# Design review: a minibinder against an Actinomycetes homeodomain-like protein

The target was a homeodomain-like domain-containing protein from Actinomycetes.

Target sequence: MPGPRAVTIMLSAAEREVLTRWERSPKTAQALALRARIVLACAGGGTNGQVAAAAGVSVATVAKWRNRFAAHRLGGLSDEARPGRPRTVSEAQVREVITKTLEQAPPDGDTHWSSRSMAAASGLSQSTVSRIWRAFDLEPANRPRTNDSGR

Starting binder: MTLEELKKELKEAEEKFAYYIKKFDKYDKLSEINKEKREEYSKKARKYNGKMVHWAVRITELEEEIEEAEKELAQ

Predicted structure:
Amino acid sequence: MPGPRAVTIMLSAAEREVLTRWERSPKTAQALALRARIVLACAGGGTNGQVAAAAGVSVATVAKWRNRFAAHRLGGLSDEARPGRPRTVSEAQVREVITKTLEQAPPDGDTHWSSRSMAAASGLSQSTVSRIWRAFDLEPANRPRTNDSGR
Amino acid sequence: MTLEELKKELKEAEEKFAYYIKKFDKYDKLSEINKEKREEYSKKARKYNGKMVHWAVRITELEEEIEEAEKELAQ
């Protein structure tokens, strides 16, 4: 029925590299791999109906993830927020948390960022920090000390 | 930022992205091959996934800014 109004998806080379790896890796969560597959197919020019048929999902599912990617790009796919997660966190705030986690040393006396220390540093709640970390696979158990920035 | 400064930042971001893609690919493969250390290598692959995504976003932003700056100059 509707379909001619599907948003056009154009991928950057970097986005394609990430999505391809999410689709290919057996360790990627099944939901994230499916979302990557949907977006890659949308970028190939398919309508929501064509992509739905190819991916074995509903047209509504395709429309959901096409629109989420159009609005939020890669960040829109890995956000498996719990029901009721508010839209109080801007894209800039999410990027700030990711950047601090990856590129800055935690406060003196700490060997690793904690959700409490990152919340204090970013001005966000601990639960919001935890959700960002989970969405981008940056949970404390999965991070090295900040050696990559030379600290 | 000037167009020259944007292009310099893009080159640096591309270098970071290439580095973290290589790290992700390494530990993703190791997690498939070494069943005894699968969990350890999967944790590293997840870490480098986050870094890979960060730099992909930065590259995309810089490419858009450069495109806009070049478009303005062509007018």

However plausible, the structures and binding effects described here were predicted, not measured.

## 1. Mutant E32D/E63D

E32D/E63D was predicted to bind much more weakly than the starting binder, which remained the working design. Both mutations shortened an acidic side chain. On helix 1, Glu32 had rested against target Pro26, whereas Asp32 formed a salt bridge with target Lys27. On helix 2, position 63 lost its glancing contact with target Ser12. Binder Ile21 and Val53 also parted from target Glu17 and Phe136, respectively, so lost packing may have outweighed the new charge pair.

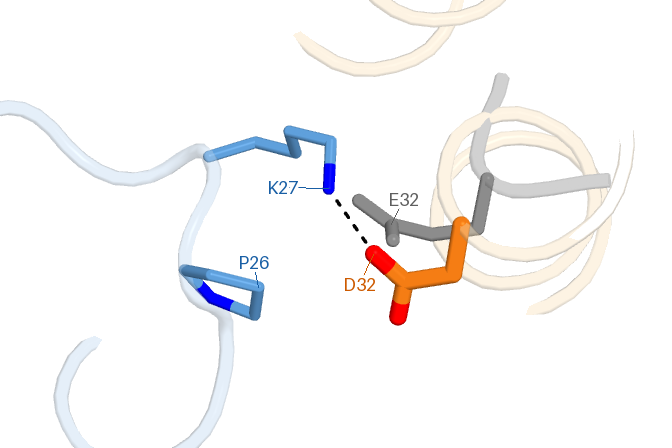
E32D beside target Pro26 and Lys27, with the old side chain in gray, the new one in orange and target residues in blue. Dashes in these pictures mark polar contacts in a single prediction; the text counts only contacts that most of the models share.

## 2. Mutant R38E/R46H

R38E/R46H was expected to enhance affinity and became the working design. Binder Arg38, on helix 2, had held a positive charge near target Lys27; Glu38 instead lay against that lysine and formed a salt bridge. His46 gave up the arginine's packing with target Asp137 and hydrogen bond to target Asn142. Binder Val53 also left target Phe136, and binder His54 lost its hydrogen bond to target Glu103. Turning repulsion into attraction plausibly paid for these losses, although neither mutation was tested alone.

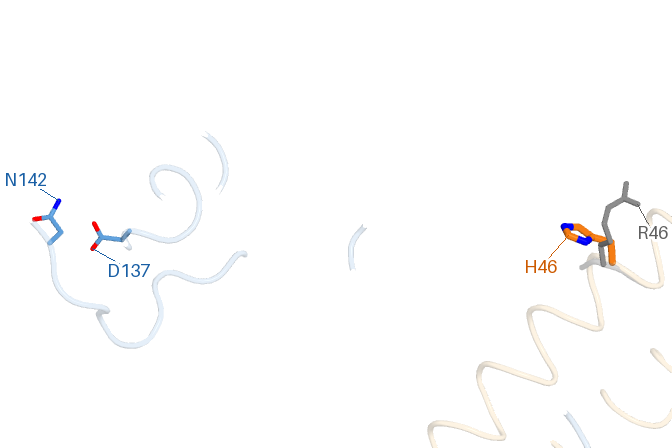
R46H with target Asp137 and Asn142.

## 3. Mutant I21L/S42L/A56M/T60D

I21L/S42L/A56M/T60D severely underperformed the working design in silico and yielded no reliable model of the complex. Previously, binder Ile21 had contacted target Glu17 and Arg21, and binder Ser42 had grazed target Lys27. Further along helix 2, Ala56 had sat against target Ala14 while Thr60 hydrogen-bonded to target Ser12. Methionine may have crowded that close approach, but any of the four mutations could have contributed.

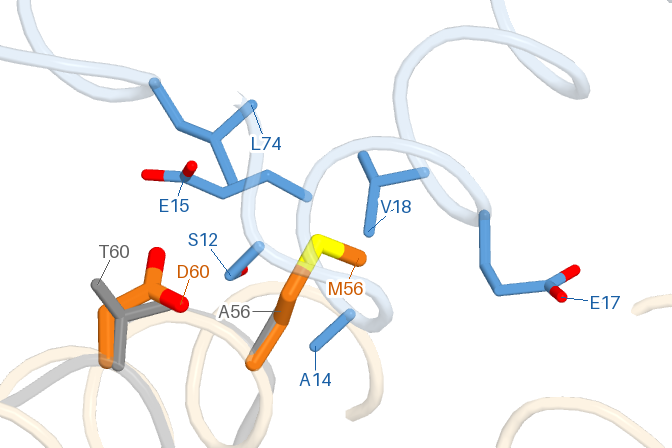
A56M and T60D overlaid on the earlier pose, near target Ser12, Ala14, Glu15 and Val18.

## 4. Mutant I21W/D25W/D28N/E63W

I21W/D25W/D28N/E63W was predicted to be strongly deleterious, and the binder could not be placed with confidence. On helix 1, tryptophans replaced both Ile21, which had packed against target Arg21, and Asp25, which had paired with its charge. D28N altered the hydrogen-bond partner of target Ser25, and E63W added bulk near target Ser12. Crowding around the arginine and loss of its salt bridge offered one possible explanation.

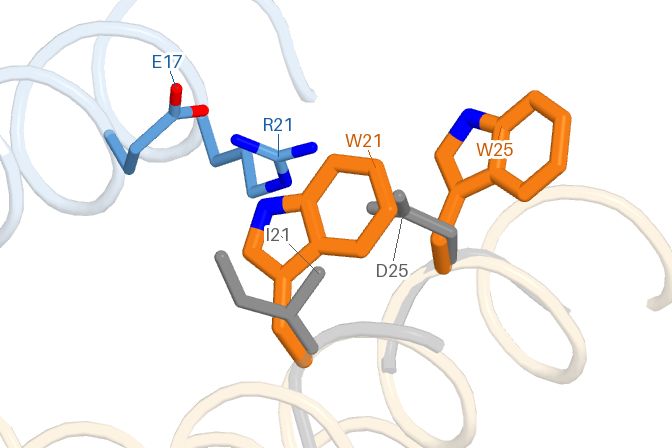
D25W and I21W superimposed on the earlier pose beside target Glu17 and Arg21.

## 5. Mutant F24W/N49E

F24W/N49E was predicted to be roughly neutral and was not carried forward. Trp24, on helix 1, preserved the phenylalanine's contact with target Arg21 and also reached target Ser25. Glu49, on helix 2, hydrogen-bonded to target Trp22 as asparagine had, and packed against it as well. However, the binder shifted, and its Met52 lost contact with target Arg21. The gains and the loss may have cancelled out.

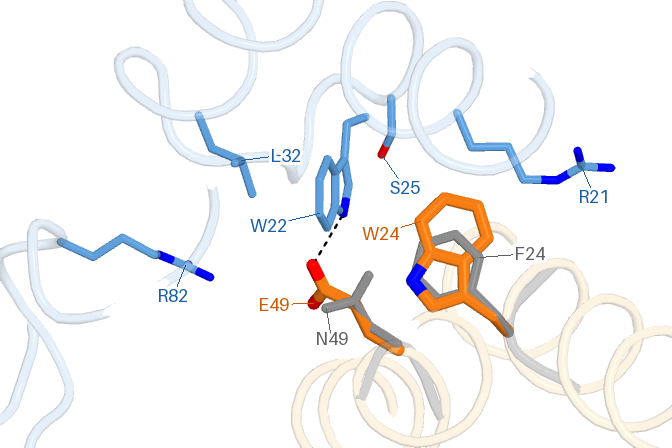
F24W and N49E near target Arg21, Trp22 and Ser25, with the old binder laid onto the new pose.

## 6. Mutant S31W/A56W

S31W/A56W was expected to reduce affinity sharply, and no dependable binding mode emerged. Two small binder residues became the largest: Ser31 had only brushed target Lys27, while Ala56 had met target Ala14 directly. Contact between two alanines usually means the backbones lie close together, so an indole at position 56 probably lacked room. Its effect could not be separated from that of Trp31.

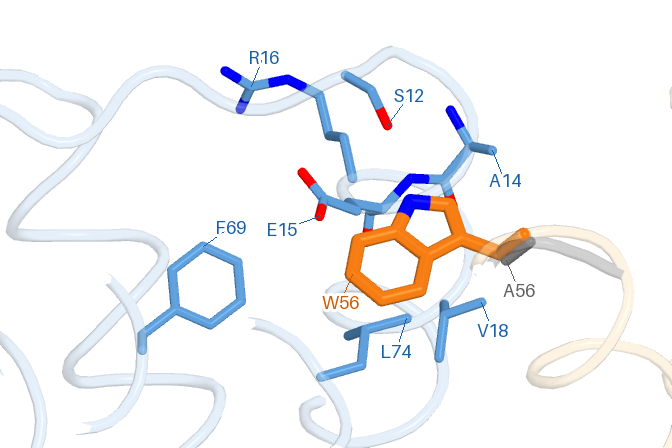
A56W placed on the earlier pose among target residues including Ala14, Val18 and Leu74.

## 7. Mutant I21D/S31D/M52Y/A56F

Much weaker binding was predicted for I21D/S31D/M52Y/A56F, whose position on the target was uncertain. I21D put an acid where isoleucine had touched target Glu17, possibly causing repulsion, and S31D added another near target Lys27. On helix 2, rigid rings replaced Met52, which had fitted against target Val18 and Arg21, and the small Ala56. The result was again consistent with limited space around target Ala14.

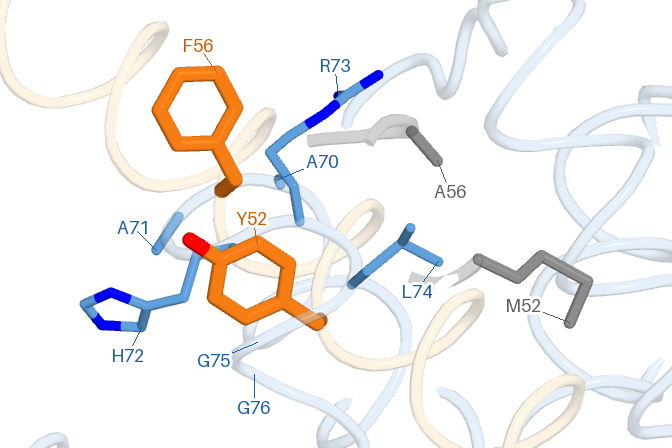
A56F and M52Y overlaid on the earlier pose, with target Ala70 through Gly76.

## 8. Mutant F17Y/I21E/S31E/T60Y

In silico, F17Y/I21E/S31E/T60Y underperformed by a wide margin and gave no trustworthy pose. Binder Phe17, on helix 1, had covered target Ala14, Glu17 and Val18, a partly nonpolar patch where an added hydroxyl might have been hard to bury. I21E brought like charge toward target Glu17, S31E changed a marginal neighbor of target Lys27, and T60Y replaced the compact partner of target Ser12. No single cause could be assigned.

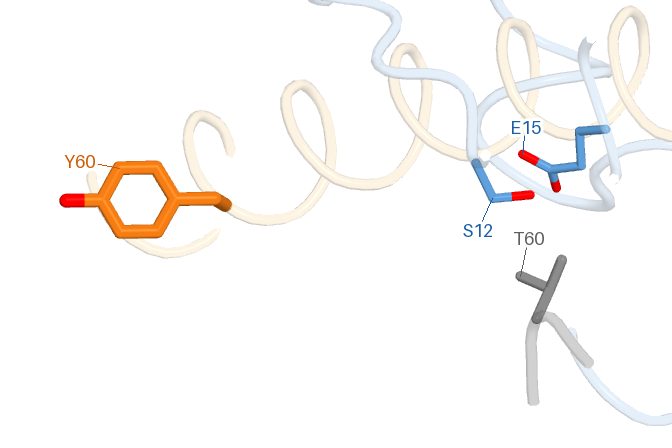
T60Y mapped onto the earlier pose next to target Ser12 and Glu15.

## 9. Mutant F24R/E63P

F24R/E63P was predicted to be highly deleterious, leaving the bound arrangement unresolved. Binder Phe24 had lain against target Arg21, so arginine there may have exchanged favorable ring packing for repulsion. Binder Glu63 had hardly engaged target Ser12, but proline lacks a backbone hydrogen-bond donor and could have distorted helix 2 regardless of contacts.

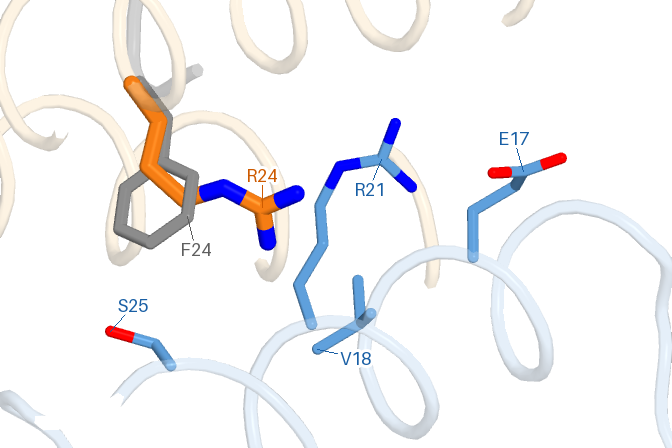
F24R laid onto the earlier pose with target Glu17, Val18, Arg21 and Ser25.

## 10. Mutant A45L/N49M/K51Y/I59V

A45L/N49M/K51Y/I59V was predicted to bind more tightly and became the working design, retaining R38E/R46H. All four mutations lay on helix 2. Leu45 reached target Lys27, where alanine had made no consistent contact, and Met49 replaced a hydrogen bond to target Trp22 with packing. Val59 preserved the contact with target Ala14, while position 51 had no stable partner before or after.

Elsewhere, binder Phe24 gained contact with target Ser25, binder Ser31 settled against target Lys27, and binder His46 hydrogen-bonded to that lysine's backbone. Binder Ile21 lost target Glu17. Better nonpolar coverage of the lysine's hydrocarbon stem and the tryptophan ring may explain the gain, which belonged to the four mutations as a set.

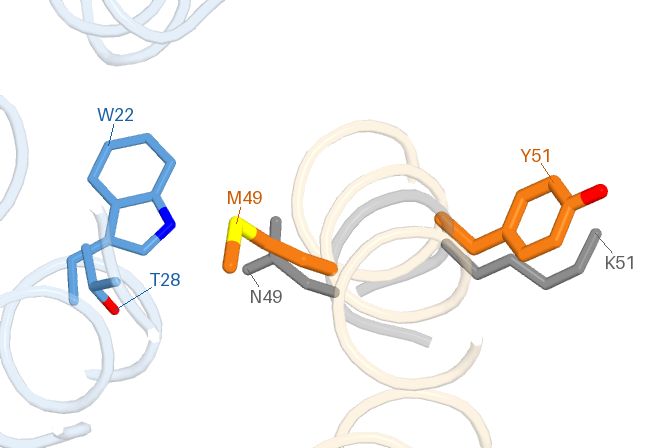
N49M and K51Y with target Trp22 and Thr28.

## 11. Mutant I21Y/E63F

Relative to the new working design, I21Y/E63F was expected to reduce affinity greatly, and it produced no convincing complex. Binder Ile21 had still packed against target Arg21, whereas binder Glu63 had only skimmed target Ser12. Tyrosine may have fitted poorly beside the arginine, although the loss of Glu63 could also have mattered in ways its sparse contacts did not explain.

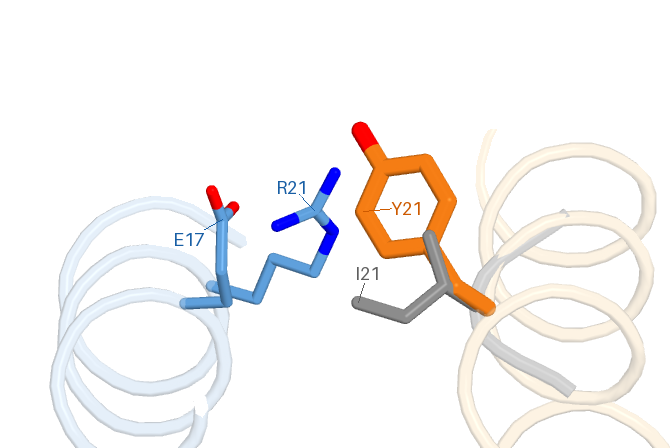
I21Y superimposed on the earlier pose beside target Glu17 and Arg21.

## 12. Mutant F17W/E38M

F17W/E38M underperformed heavily in silico, with no reliable placement of the binder. The larger ring at position 17 may not have matched the patch formed by target Ala14, Glu17 and Val18. Methionine at position 38 could in principle still pack against target Lys27, but could not supply glutamate's salt bridge. Either change might have been responsible.

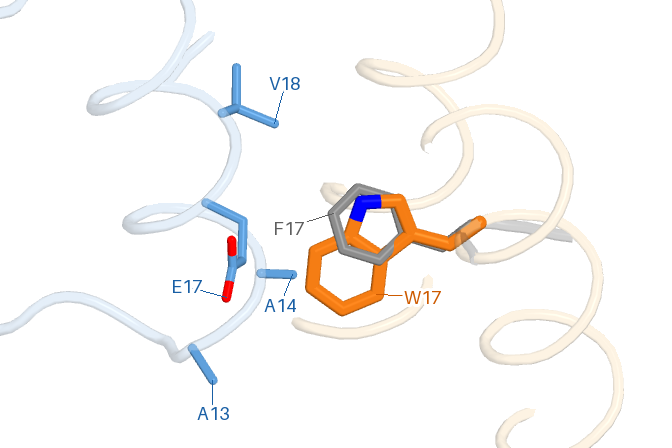
F17W overlaid on the earlier pose with target Ala13, Ala14, Glu17 and Val18.

## 13. Mutant E38D/M52Y

E38D/M52Y was predicted to bind more weakly and was set aside. The shorter Asp38 kept the salt bridge to target Lys27 but no longer packed against it, and Tyr52 held target Val18 while losing target Arg21. Binder Ser31 and His46 lost their respective packing and backbone hydrogen bond with Lys27, and binder Val53 left target Leu74. This suggested that charge pairing could not make up for a looser fit.

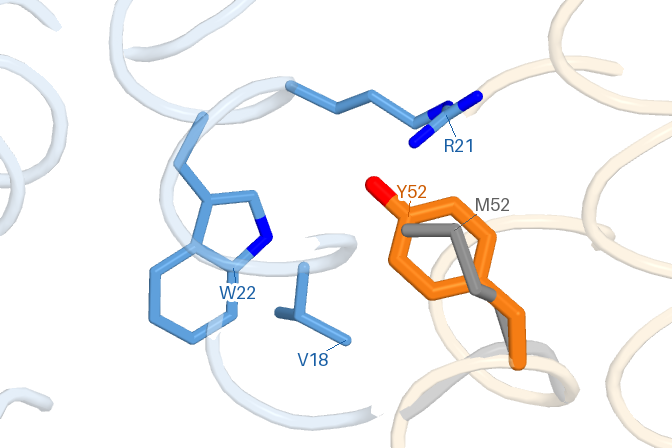
M52Y near target Val18, Arg21 and Trp22, with the old binder laid onto the new pose.

## 14. Mutant D25E/V57Q

A large reduction in affinity was expected for D25E/V57Q. Glu25 still formed the salt bridge with target Arg21, and Gln57, on helix 2, still touched target Leu74. Binder Ile21 and Trp55 even gained contacts with target Glu17 and Glu103, respectively, although binder His46 lost its hydrogen bond to the target Lys27 backbone. That loss, or a polar amide against leucine, may have been costly, but the contacts did not fully explain so large a drop.

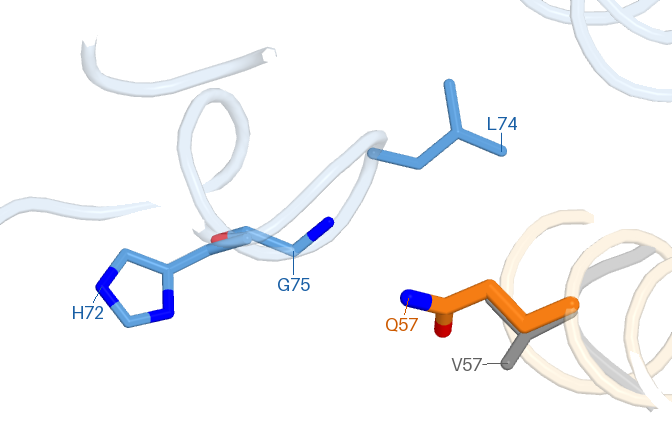
V57Q with target His72, Leu74 and Gly75, the old binder overlaid on the new pose.

## 15. Mutant I21W/F24S/L45K/V57L

I21W/F24S/L45K/V57L was predicted to be severely deleterious, and its binding geometry remained uncertain. Two binder residues against target Arg21 changed size, with position 21 growing and position 24 losing its ring. L45K placed a potentially repulsive charge by target Lys27, and V57L enlarged the side chain facing target Leu74. With three regions disturbed together, the conservative V57L could not be judged individually.

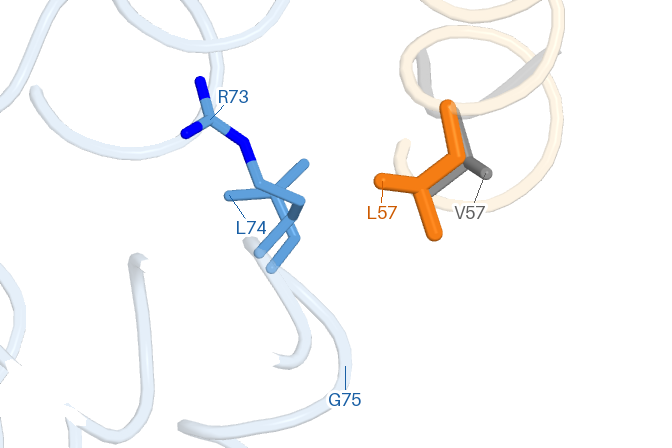
V57L placed on the earlier pose beside target Arg73, Leu74 and Gly75.

## 16. Mutant F17R/F24I/D28Q/V59I

F17R/F24I/D28Q/V59I was predicted to bind far more weakly and could not be modelled confidently on the target. Helix 1 lost both interface phenylalanines, and D28Q lengthened and neutralized the hydrogen-bond partner of target Ser25. V59I merely restored a residue that had already packed against target Ala14, making the helix 1 mutations the likelier cause.

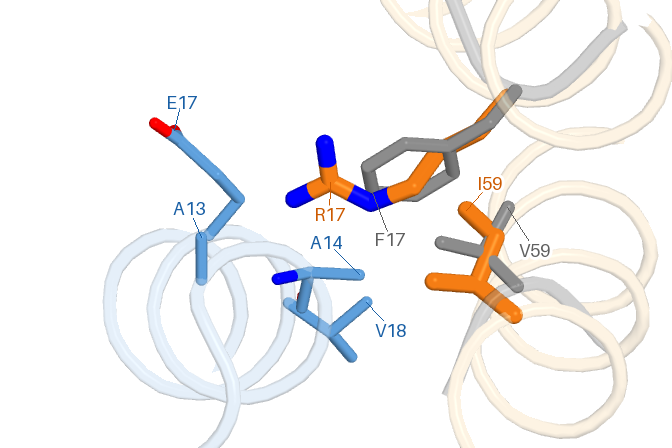
F17R and V59I laid onto the earlier pose with target Ala13, Ala14, Glu17 and Val18.

## Final design

The best design was mutant 10, carrying R38E/A45L/R46H/N49M/K51Y/I59V. It far outperformed the starting binder in silico, and its interface was predicted with confidence.

Final sequence: MTLEELKKELKEAEEKFAYYIKKFDKYDKLSEINKEKEEEYSKKLHKYMGYMVHWAVRVTELEEEIEEAEKELAQ

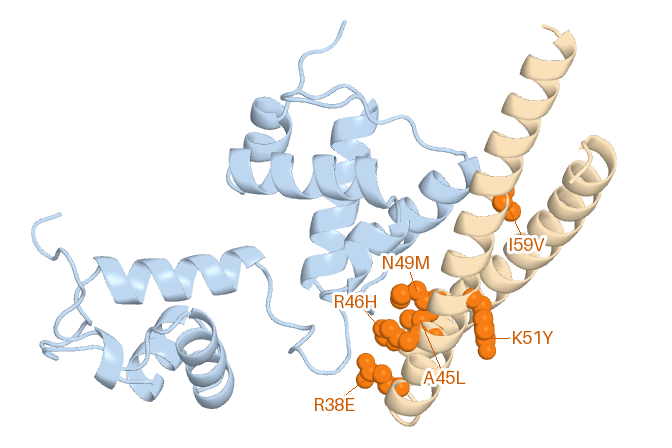
The final complex, with the target in pale blue, the binder in pale orange and side chains that differ from the start as orange spheres.

## What this target wants from a binder

The predictions favored surrounding target Lys27 with an acid at binder position 38, packing from Leu45 and Ser31, and a hydrogen bond from His46 to its backbone. Target Arg21 was similarly held by charge and packing, from binder Asp25, Ile21, Phe24 and Met52. Position 24 appeared to suit an aromatic ring, with tryptophan tolerated alongside N49E.

The favored nonpolar contacts placed binder Phe17 over target Ala14 and Val18, Met49 and Val53 against target Trp22, and Val53 and Val57 against target Leu74. Compact Ala56 and Val59 faced target Ala14, while the short polar Asp28 and Thr60 hydrogen-bonded to target Ser25 and Ser12, respectively.

The predictions argued against bulk at binder position 56, positive charge facing target Lys27 or Arg21, and replacing binder Phe17 or Ile21. Every mutant altering binder Asp25, Asp28, Ser31, Met52, Val57, Thr60 or even the peripheral Glu63 also underperformed. Because all mutations were made in combination, these preferences for individual positions remained inferences.